# Reading the interface between a minibinder and acyl-CoA-binding protein

The target, acyl-CoA-binding protein: MTTFEEAAQKVKEFTKKPSNDELLSLYGLYKQGTDGDCNISEPWAVQVEAKAKYNAWNALKGTSKEDAKAKYVALYEQLATKYA

The starting design, a 92-residue minibinder: SITLEDIKAYFKDPSKFEGVVEIVRDISPVMYRRLMRIVREQERVNREVDEGSPDAFFDDDAEMARLSRRMEGFARDLYNNPEFLREFRRLQ

Predicted complex (target, then binder):
């Protein structure tokens, strides 16, 4: 029964660091759920992490905010078994 | 015919950015040093974020934004540089 807002807060409190791929998945779903379709310019080539975040968010175009939030919570619950 | 956006597109693709760096190195040691300073500062920021906690991963980064504005300004300076434009046409 974890809400989207609760899941987002608890991710910050993980005691072990998830992989970069897992963090990017959470990031993309968070942005899609809060802001909707990616609406920012592609970052510069040298901004490697910003590009990864952009790609993760941009790949979710077309996913409703409601669906993105639900997927975020599901992913959080999965990751919490490993990293909480 | 060459636009600022044409140049910026090269800055956004890693393989194409290498071509821009080579042109800048060949035409101006001063501009090359400016560019490489921005690049090295960005690489330092990249390492700091990668080593940070999950909390840091989600935070806005004022230093990242400042470096982004410096890169934008550099691309605009190249757009206003006739020697660069002459060489850039050859990449098209």
């Amino acid at each position: 029964m974890t809400t989207f807002e609760e899941a987002a807060q608890k991710v910050k409190e993980f005691t072990k660091k998830p992989s970069n791929d897992e963090l990017l998945s959470l990031y993309g779903l968070y942005k899609q759920g809060t802001d909707g379709d990616c609406n920012i310019s592609e970052p510069w080539a040298v901004q490697v992490e910003a590009k990864a975040k952009y790609n993760a968010w941009n790949a979710l175009k077309g996913t409703s905010k409601e669906d993105a939030k639900a997927k975020y919570v599901a992913l959080y619950e999965q990751l919490a078994t490993k990293y909480a | 015919s060459i636009t600022l956006e044409d140049i910026k597109a090269y800055f956004k693709d890693p393989s194409k950015f290498e071509g821009v760096v080579e042109i800048v190195r060949d035409i101006s040691p001063v501009m090359y040093r400016r560019l490489m300073r921005i690049v090295r500062e960005q690489e330092r920021v990249n390492r700091e974020v990668d080593e940070g906690s999950p909390d840091a991963f989600f935070d806005d980064d004022a230093e990242m934004a400042r470096l982004s504005r410096r890169m934008e300004g550099f691309a605009r300076d190249l757009y206003n540089n006739p020697e660069f434009l002459r060489e850039f046409r050859r990449l098209q």

The site had two main regions. In one, a target loop presented Trp44, Ala45, Val46 and Gln47 to residues from all four binder helices. In the other, target Val11, Leu23, Leu24, Leu26 and Tyr27 formed a largely hydrophobic surface facing binder helix 4. Charged target residues lay nearby, including Lys12, Lys17, Glu49 and Lys53.

All structures and binding outcomes described here were computed, not measured. Each round mutated the current lead, initially the starting design, and was judged against it.

## Round 1: Asp55Lys

With Asp55Lys in helix 4, the binder was predicted to bind far more tightly. Both side chains lay against target Lys12, but after the mutation binder Asp59 formed a salt bridge with that lysine and binder Phe58 also reached it. Placing one lysine beside another looks unpromising, so the benefit may have come through these neighbours. This variant became the current lead.

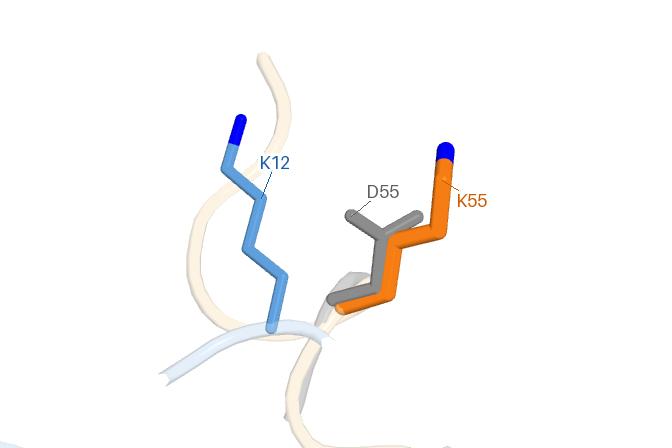
Asp55Lys beside target Lys12, with the old side chain in gray, the new one in orange and the target in blue. In every panel, a dashed line is a polar contact in that particular model; the text counts only contacts that most of the models share.

## Round 2: Gln42Leu

Gln42Leu, in helix 3, ranked far worse and was dropped. Leucine still touched target Val46 and Gln47, but could not reproduce the glutamine's hydrogen bond to Gln47. Binder Phe58 also lost contact with target Lys12. Packing alone was apparently a poor substitute for giving the target's amide a polar partner.

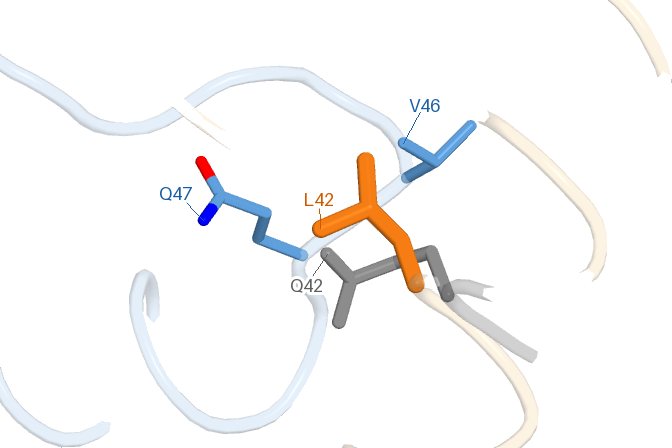
Gln42Leu with target Val46 and Gln47.

## Round 3: Asp50Arg

The modelled interface improved with Asp50Arg in helix 3. A backbone hydrogen bond with target Lys17 persisted, and arginine added a salt bridge to target Glu49. Replacing a negative charge with a positive one near that glutamate plausibly explained the gain. Binder Asp59 also settled against target Lys12, and binder Met64 against target Ala50. The mutation was carried forward.

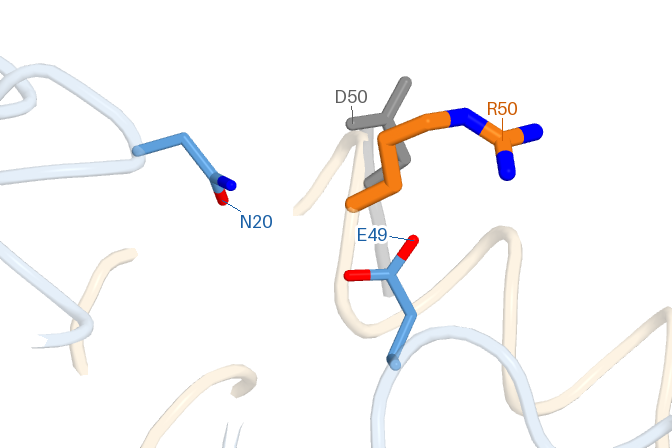
Asp50Arg with target Asn20 and Glu49.

## Round 4: Phe17Leu and Met71Leu

Pairing Phe17Leu in helix 2 with Met71Leu in helix 4 left the ranking about the same. Binder Phe17 had rested on target Val46, whereas leucine only grazed Ala45 and Val46. At binder position 71, leucine preserved the contact with target Trp44, and binder Lys12 gained a hydrogen bond to the backbone of target Glu42. Small effects may have cancelled. Neither mutation was kept.

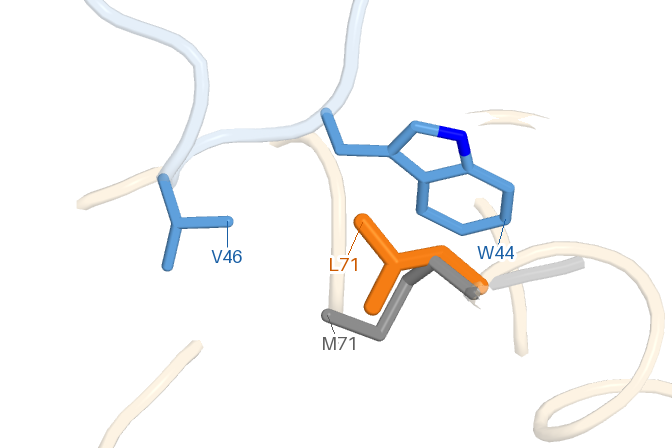
Met71Leu with target Trp44 and Val46.

## Round 5: Lys12Met and Met64Asp

Together, Lys12Met in binder helix 1 and Met64Asp in helix 4 were predicted to stabilize the complex. Binder Met12 retained the contact with target Trp44 and the backbone hydrogen bond with target Lys51, and also reached target Glu42. Binder Asp64, like the methionine before it, touched target Ala50 and had a backbone hydrogen bond with target Gln47. Elsewhere, binder Phe57 and Asp61 gained packing against target Tyr27. Neither mutation could be credited separately, and both entered the current lead.

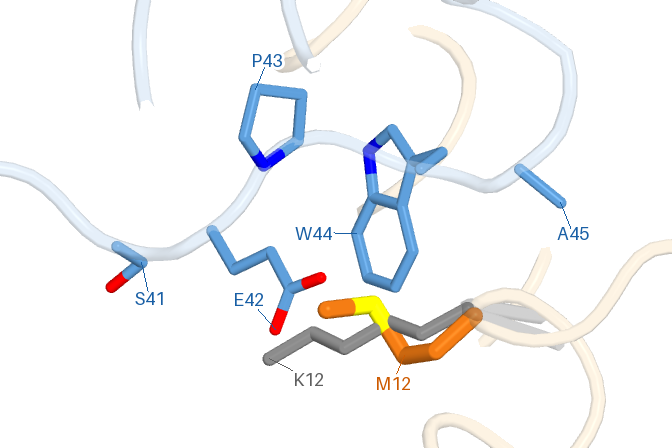
Lys12Met beside the target segment from Ser41 to Ala45.

## Round 6: Arg50Gln and Ser68Val

Predicted binding became far weaker with Arg50Gln in helix 3 and Ser68Val in helix 4. Glutamine gave up the salt bridge to target Glu49. Valine lay against target Pro43 and Trp44 and kept the backbone hydrogen bond with Trp44, but lacked the hydroxyl for serine's side-chain bond. A new salt bridge from binder Asp61 to target Lys31 evidently did not compensate, and the pair was discarded.

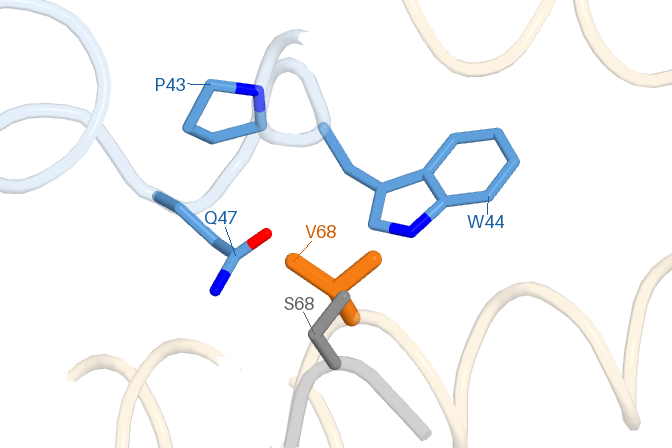
Ser68Val with target Pro43, Trp44 and Gln47.

## Round 7: Asp64Lys

Asp64Lys, a charge reversal in helix 4, ranked worse. The contacts with target Gln47 and Ala50 survived, but the new positive charge sat close to target Lys53, suggesting repulsion. Target Tyr27 also lost its packing with binder Phe57 and its hydrogen bond with binder Asp61. Although binder Asp60 gained a salt bridge to target Lys53, the current lead kept Asp64.

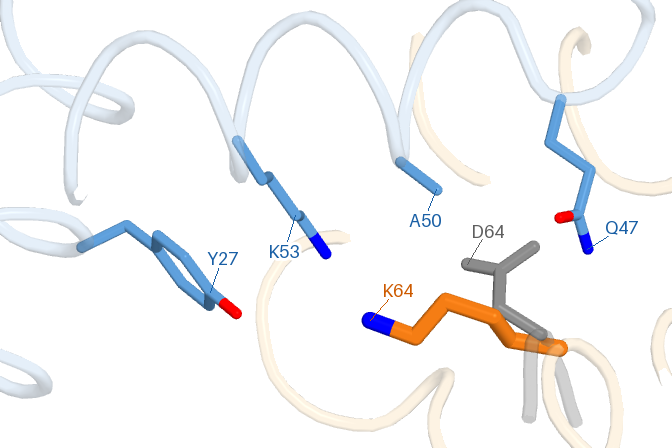
Asp64Lys with target Tyr27, Gln47, Ala50 and Lys53.

## Round 8: Leu67Phe and Glu72Arg

The modelled interface deteriorated when helix 4 received Leu67Phe and Glu72Arg. Leucine had only brushed target Gln47, while phenylalanine pressed against both Gln47 and Trp44. Arginine touched target Trp44 as glutamate had. However, binder Gln42 lost its hydrogen bond to target Gln47, as in round 2. The larger ring may have disturbed it, though neither mutation was tested alone. Both were dropped.

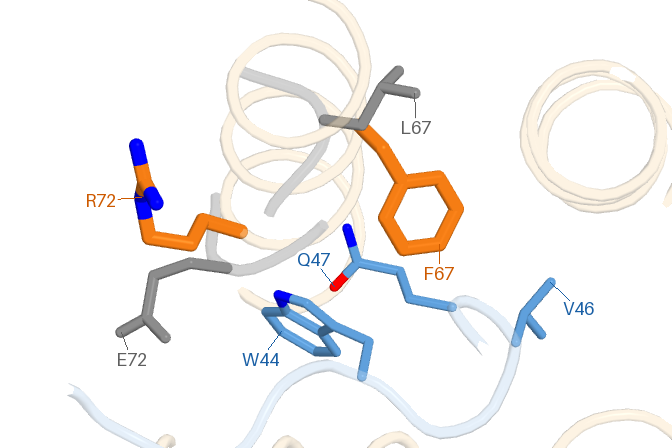
Leu67Phe and Glu72Arg with target Trp44, Val46 and Gln47.

## Round 9: Phe11Trp and Asp61Val

Phe11Trp in helix 1, combined with Asp61Val in helix 4, was predicted to destabilize the complex. Tryptophan preserved the contact with target Trp44 and the backbone pairing with target Ala45, but binder Ser68 stopped hydrogen bonding to Trp44. Valine made no consistent contact, whereas binder Asp61 had offered a hydrogen bond to target Tyr27 and a salt bridge to target Lys53. Either mutation could have been costly, and neither was retained.

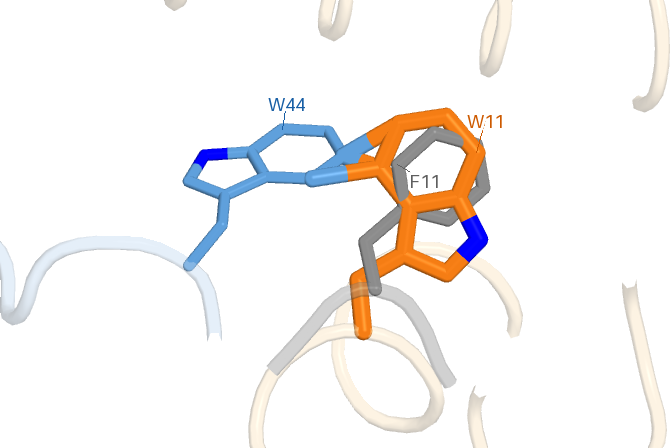
Phe11Trp beside target Trp44.

## Round 10: Phe11Met

Predicted binding was essentially unchanged by Phe11Met in helix 1. Methionine maintained both the packing against target Trp44 and the backbone pairing with target Ala45, so an aromatic ring seemed dispensable here. Other contacts were traded: binder Pro14 reached target Lys51, for example, while binder Glu72 left Trp44. The current lead kept phenylalanine.

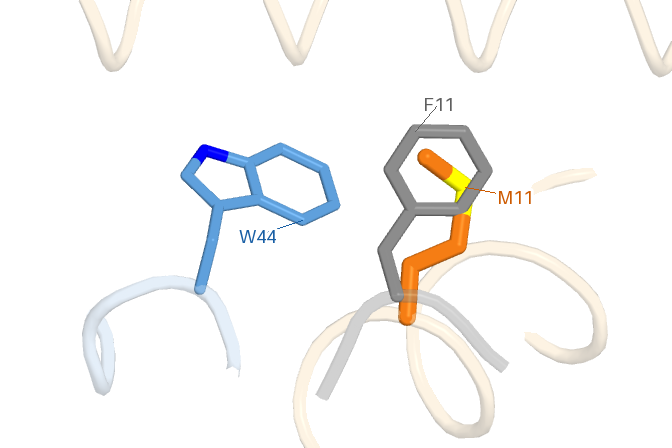
Phe11Met beside target Trp44.

## Round 11: Glu51Leu and Phe57Glu

The variant carrying Glu51Leu in helix 3 and Phe57Glu in helix 4 ranked far worse and was set aside. It could not be placed reliably on the target, so its contacts were unknown. Previously, binder Glu51 had only skimmed target Lys17, whereas binder Phe57 had nestled among target Leu23, Leu24, Tyr27 and Lys53. Putting a carboxylate on that largely nonpolar surface was the likelier problem, though Glu51Leu may have contributed.

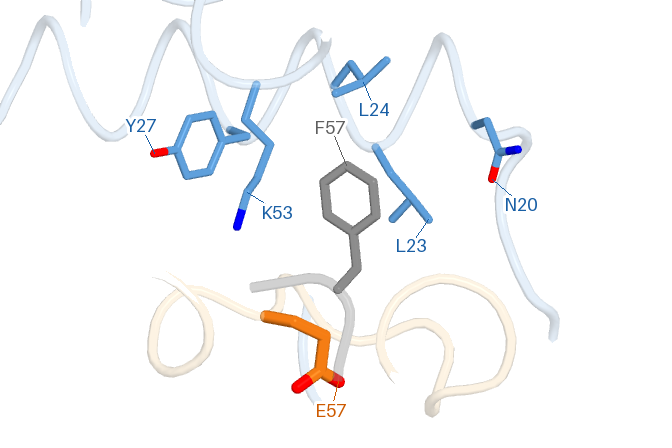
Phe57Glu with target Asn20, Leu23, Leu24, Tyr27 and Lys53.

## Round 12: Val49Gly

With Val49Gly in helix 3, the binder was expected to bind more weakly. Valine had leaned on target Glu49, which glycine scarcely reached. That glutamate also lost its contact with binder Asn46 and its salt bridge with binder Arg50. Valine may have held this cluster in place, and glycine also tends to loosen helices. The mutation was not kept.

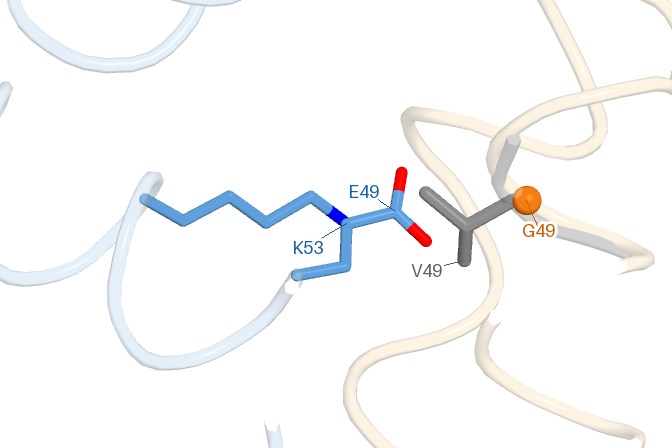
Val49Gly with target Glu49 and Lys53.

## Round 13: Glu51Ser

Glu51Ser, at the end of helix 3, ranked worse and was dropped. Glutamate and serine each made only marginal contact with target Lys17, and no contacts changed elsewhere. The contacts did not explain this result.

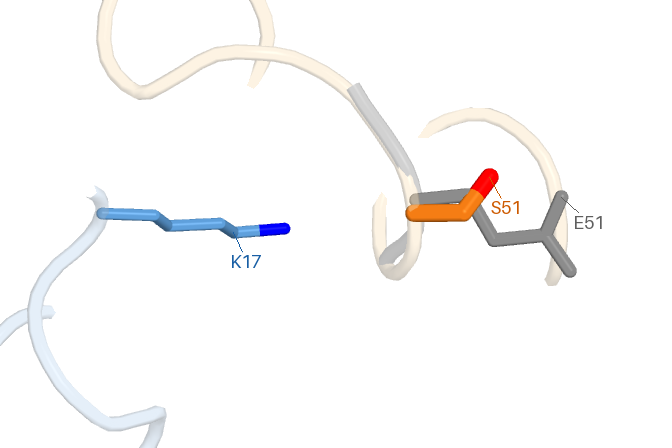
Glu51Ser near target Lys17.

## Round 14: Val49Lys and Asp64Val

Val49Lys in helix 3 and Asp64Val in helix 4 made the modelled interface deteriorate. The new lysine still touched target Glu49 but approached the like charge of target Lys53, and binder Arg50 lost its salt bridge. Binder Val64 kept the backbone hydrogen bond with target Gln47 while losing contact with target Ala50. Poorer charge matching was a plausible cause, but the two effects could not be separated. The current lead stood.

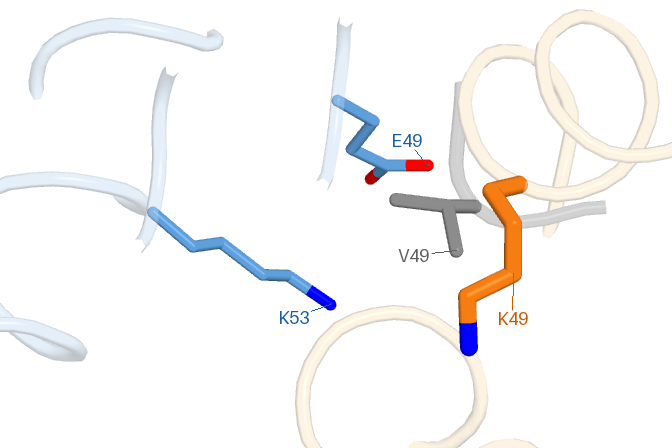
Val49Lys with target Glu49 and Lys53.

## Round 15: Phe17Lys and Lys55Ser

Weaker binding was predicted for Phe17Lys in helix 2 together with Lys55Ser in helix 4. Binder position 17 exchanged its hydrophobic contact with target Val46 for a contact with target Ala45, and the short Ser55 hardly reached target Lys12. Binder Asp61 also disengaged from target Tyr27. Lost packing at either site could have mattered, and both mutations were discarded.

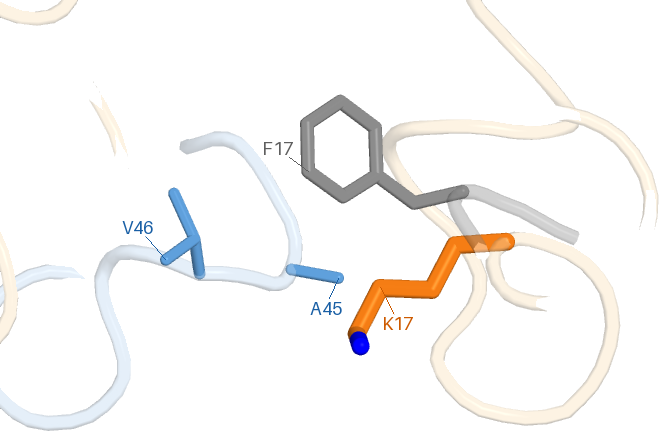
Phe17Lys with target Ala45 and Val46.

## Round 16: Phe11Trp

On its own, Phe11Trp in helix 1 ranked worse and was not adopted. As in round 9, its contacts with target Trp44 and Ala45 persisted while binder Ser68 lost its hydrogen bonding to Trp44, here turning to target Gln47. Binder Glu72 also lost touch with Trp44. Since methionine had been tolerated, the bulkier indole probably disturbed the arrangement around the target's tryptophan.

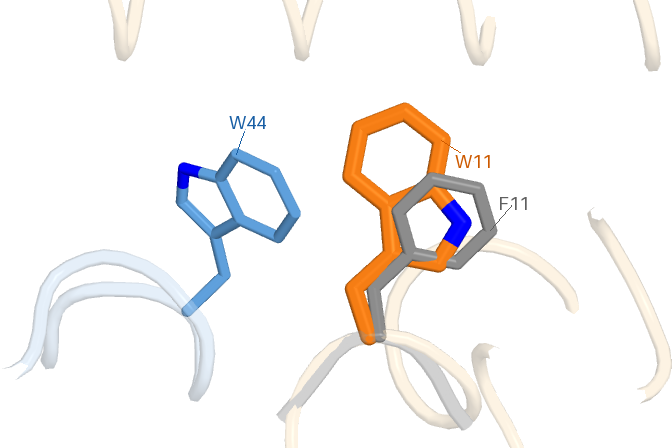
Phe11Trp with target Trp44.

## Round 17: Phe58Gln

Phe58Gln in helix 4 was predicted to destabilize the complex. The ring had sat among target Val11, Lys12, Leu23, Leu26 and Tyr27. Glutamine instead touched target Tyr30 and hydrogen bonded to target Tyr72. The new polar interaction apparently could not repay the loss of broad hydrophobic packing, so phenylalanine stayed.

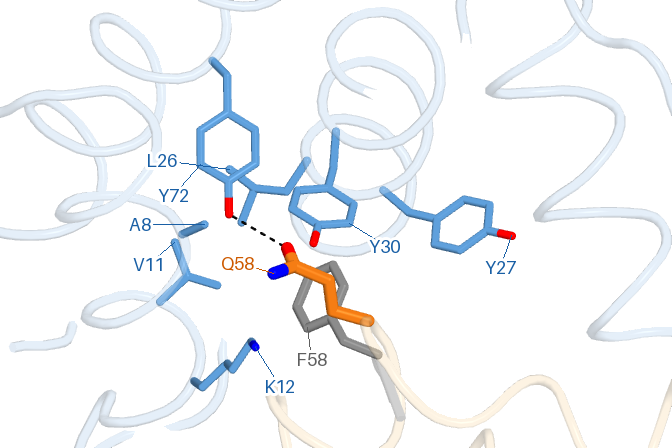
Phe58Gln among target residues including Val11, Leu26, Tyr27, Tyr30 and Tyr72.

## Round 18: Arg50Gln

Arg50Gln alone, in helix 3, weakened predicted binding. Glutamine kept the backbone hydrogen bond with target Lys17, and both touched and hydrogen bonded to target Glu49, but could not form a salt bridge. Alongside round 3, this suggested that the positive charge itself mattered. The larger drop in round 6 also implied an added cost from Ser68Val. Arginine was retained.

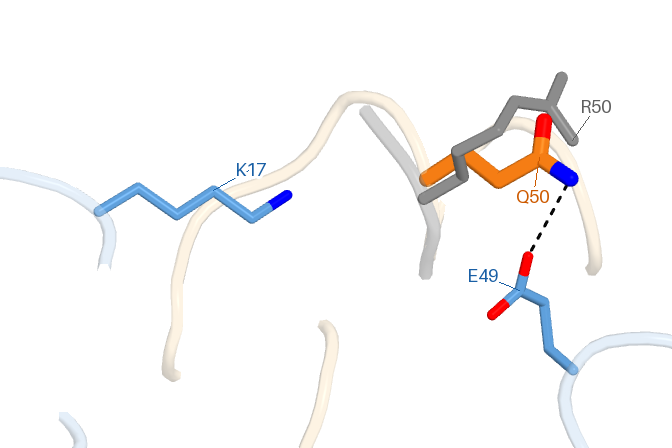
Arg50Gln with target Lys17 and Glu49.

## Round 19: Asp64Trp

The design ranked worse with Asp64Trp in helix 4, and the mutation was dropped. Tryptophan lay against target Gln47 and Ala50 but lost the backbone hydrogen bond with Gln47. Binder Asn46 gained hydrogen bonds to the target backbone, while binder Lys55 parted from target Lys12 and binder Phe57 from target Tyr27. Read with rounds 7 and 14, this suggested that a small acidic residue suited the position, perhaps because target Lys53 was near.

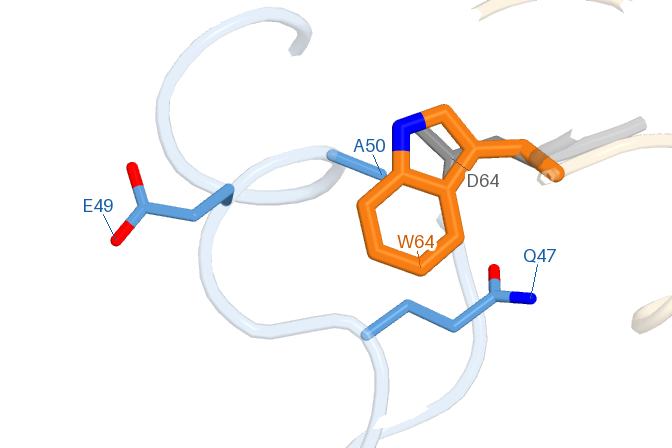
Asp64Trp with target Gln47, Glu49 and Ala50.

## The final design

The best design overall came from round 5. It carried Lys12Met, Asp50Arg, Asp55Lys and Met64Asp, ranked far better than the start, and had a confidently predicted interface.

Its sequence: SITLEDIKAYFMDPSKFEGVVEIVRDISPVMYRRLMRIVREQERVNREVREGSPKAFFDDDAEDARLSRRMEGFARDLYNNPEFLREFRRLQ

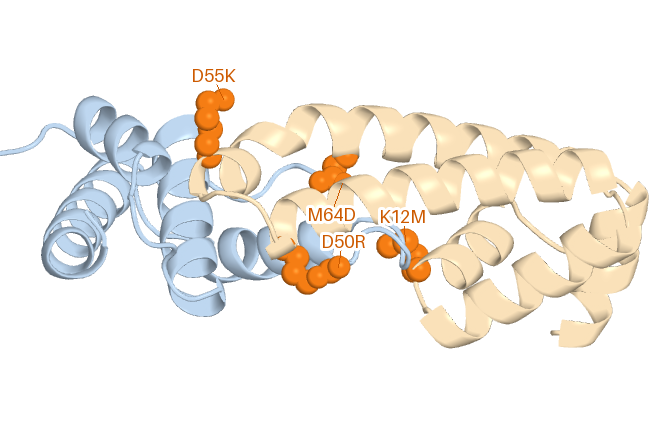
The final complex, with the target in pale blue, the binder in pale orange and side chains that differ from the start as orange spheres.

## What this target wants from a binder

The predictions favored hydrophobic side chains in both regions of the site. Binder Phe57 and Phe58 covered the surface around target Leu23 and Tyr27, while binder Phe11, Met12, Phe17 and Met71 gathered around target Trp44 and Val46. Binder position 11 accepted phenylalanine or methionine, but fared worse with tryptophan.

They also favored well-matched polar partners: binder Gln42 for target Gln47, binder Ser68 for target Trp44, and binder Arg50, with Val49 beside it, for target Glu49. In helix 4, lysine was strongly preferred to aspartate at position 55, binder Asp59 and Asp61 paired with target Lys12 and Lys53 respectively, and aspartate outranked lysine and tryptophan at position 64.

The predictions argued against polar replacements for the helix 4 phenylalanines, nonpolar replacements for the hydrogen-bonding side chains, positive charge close to target Lys53, and added bulk around target Trp44 and Gln47.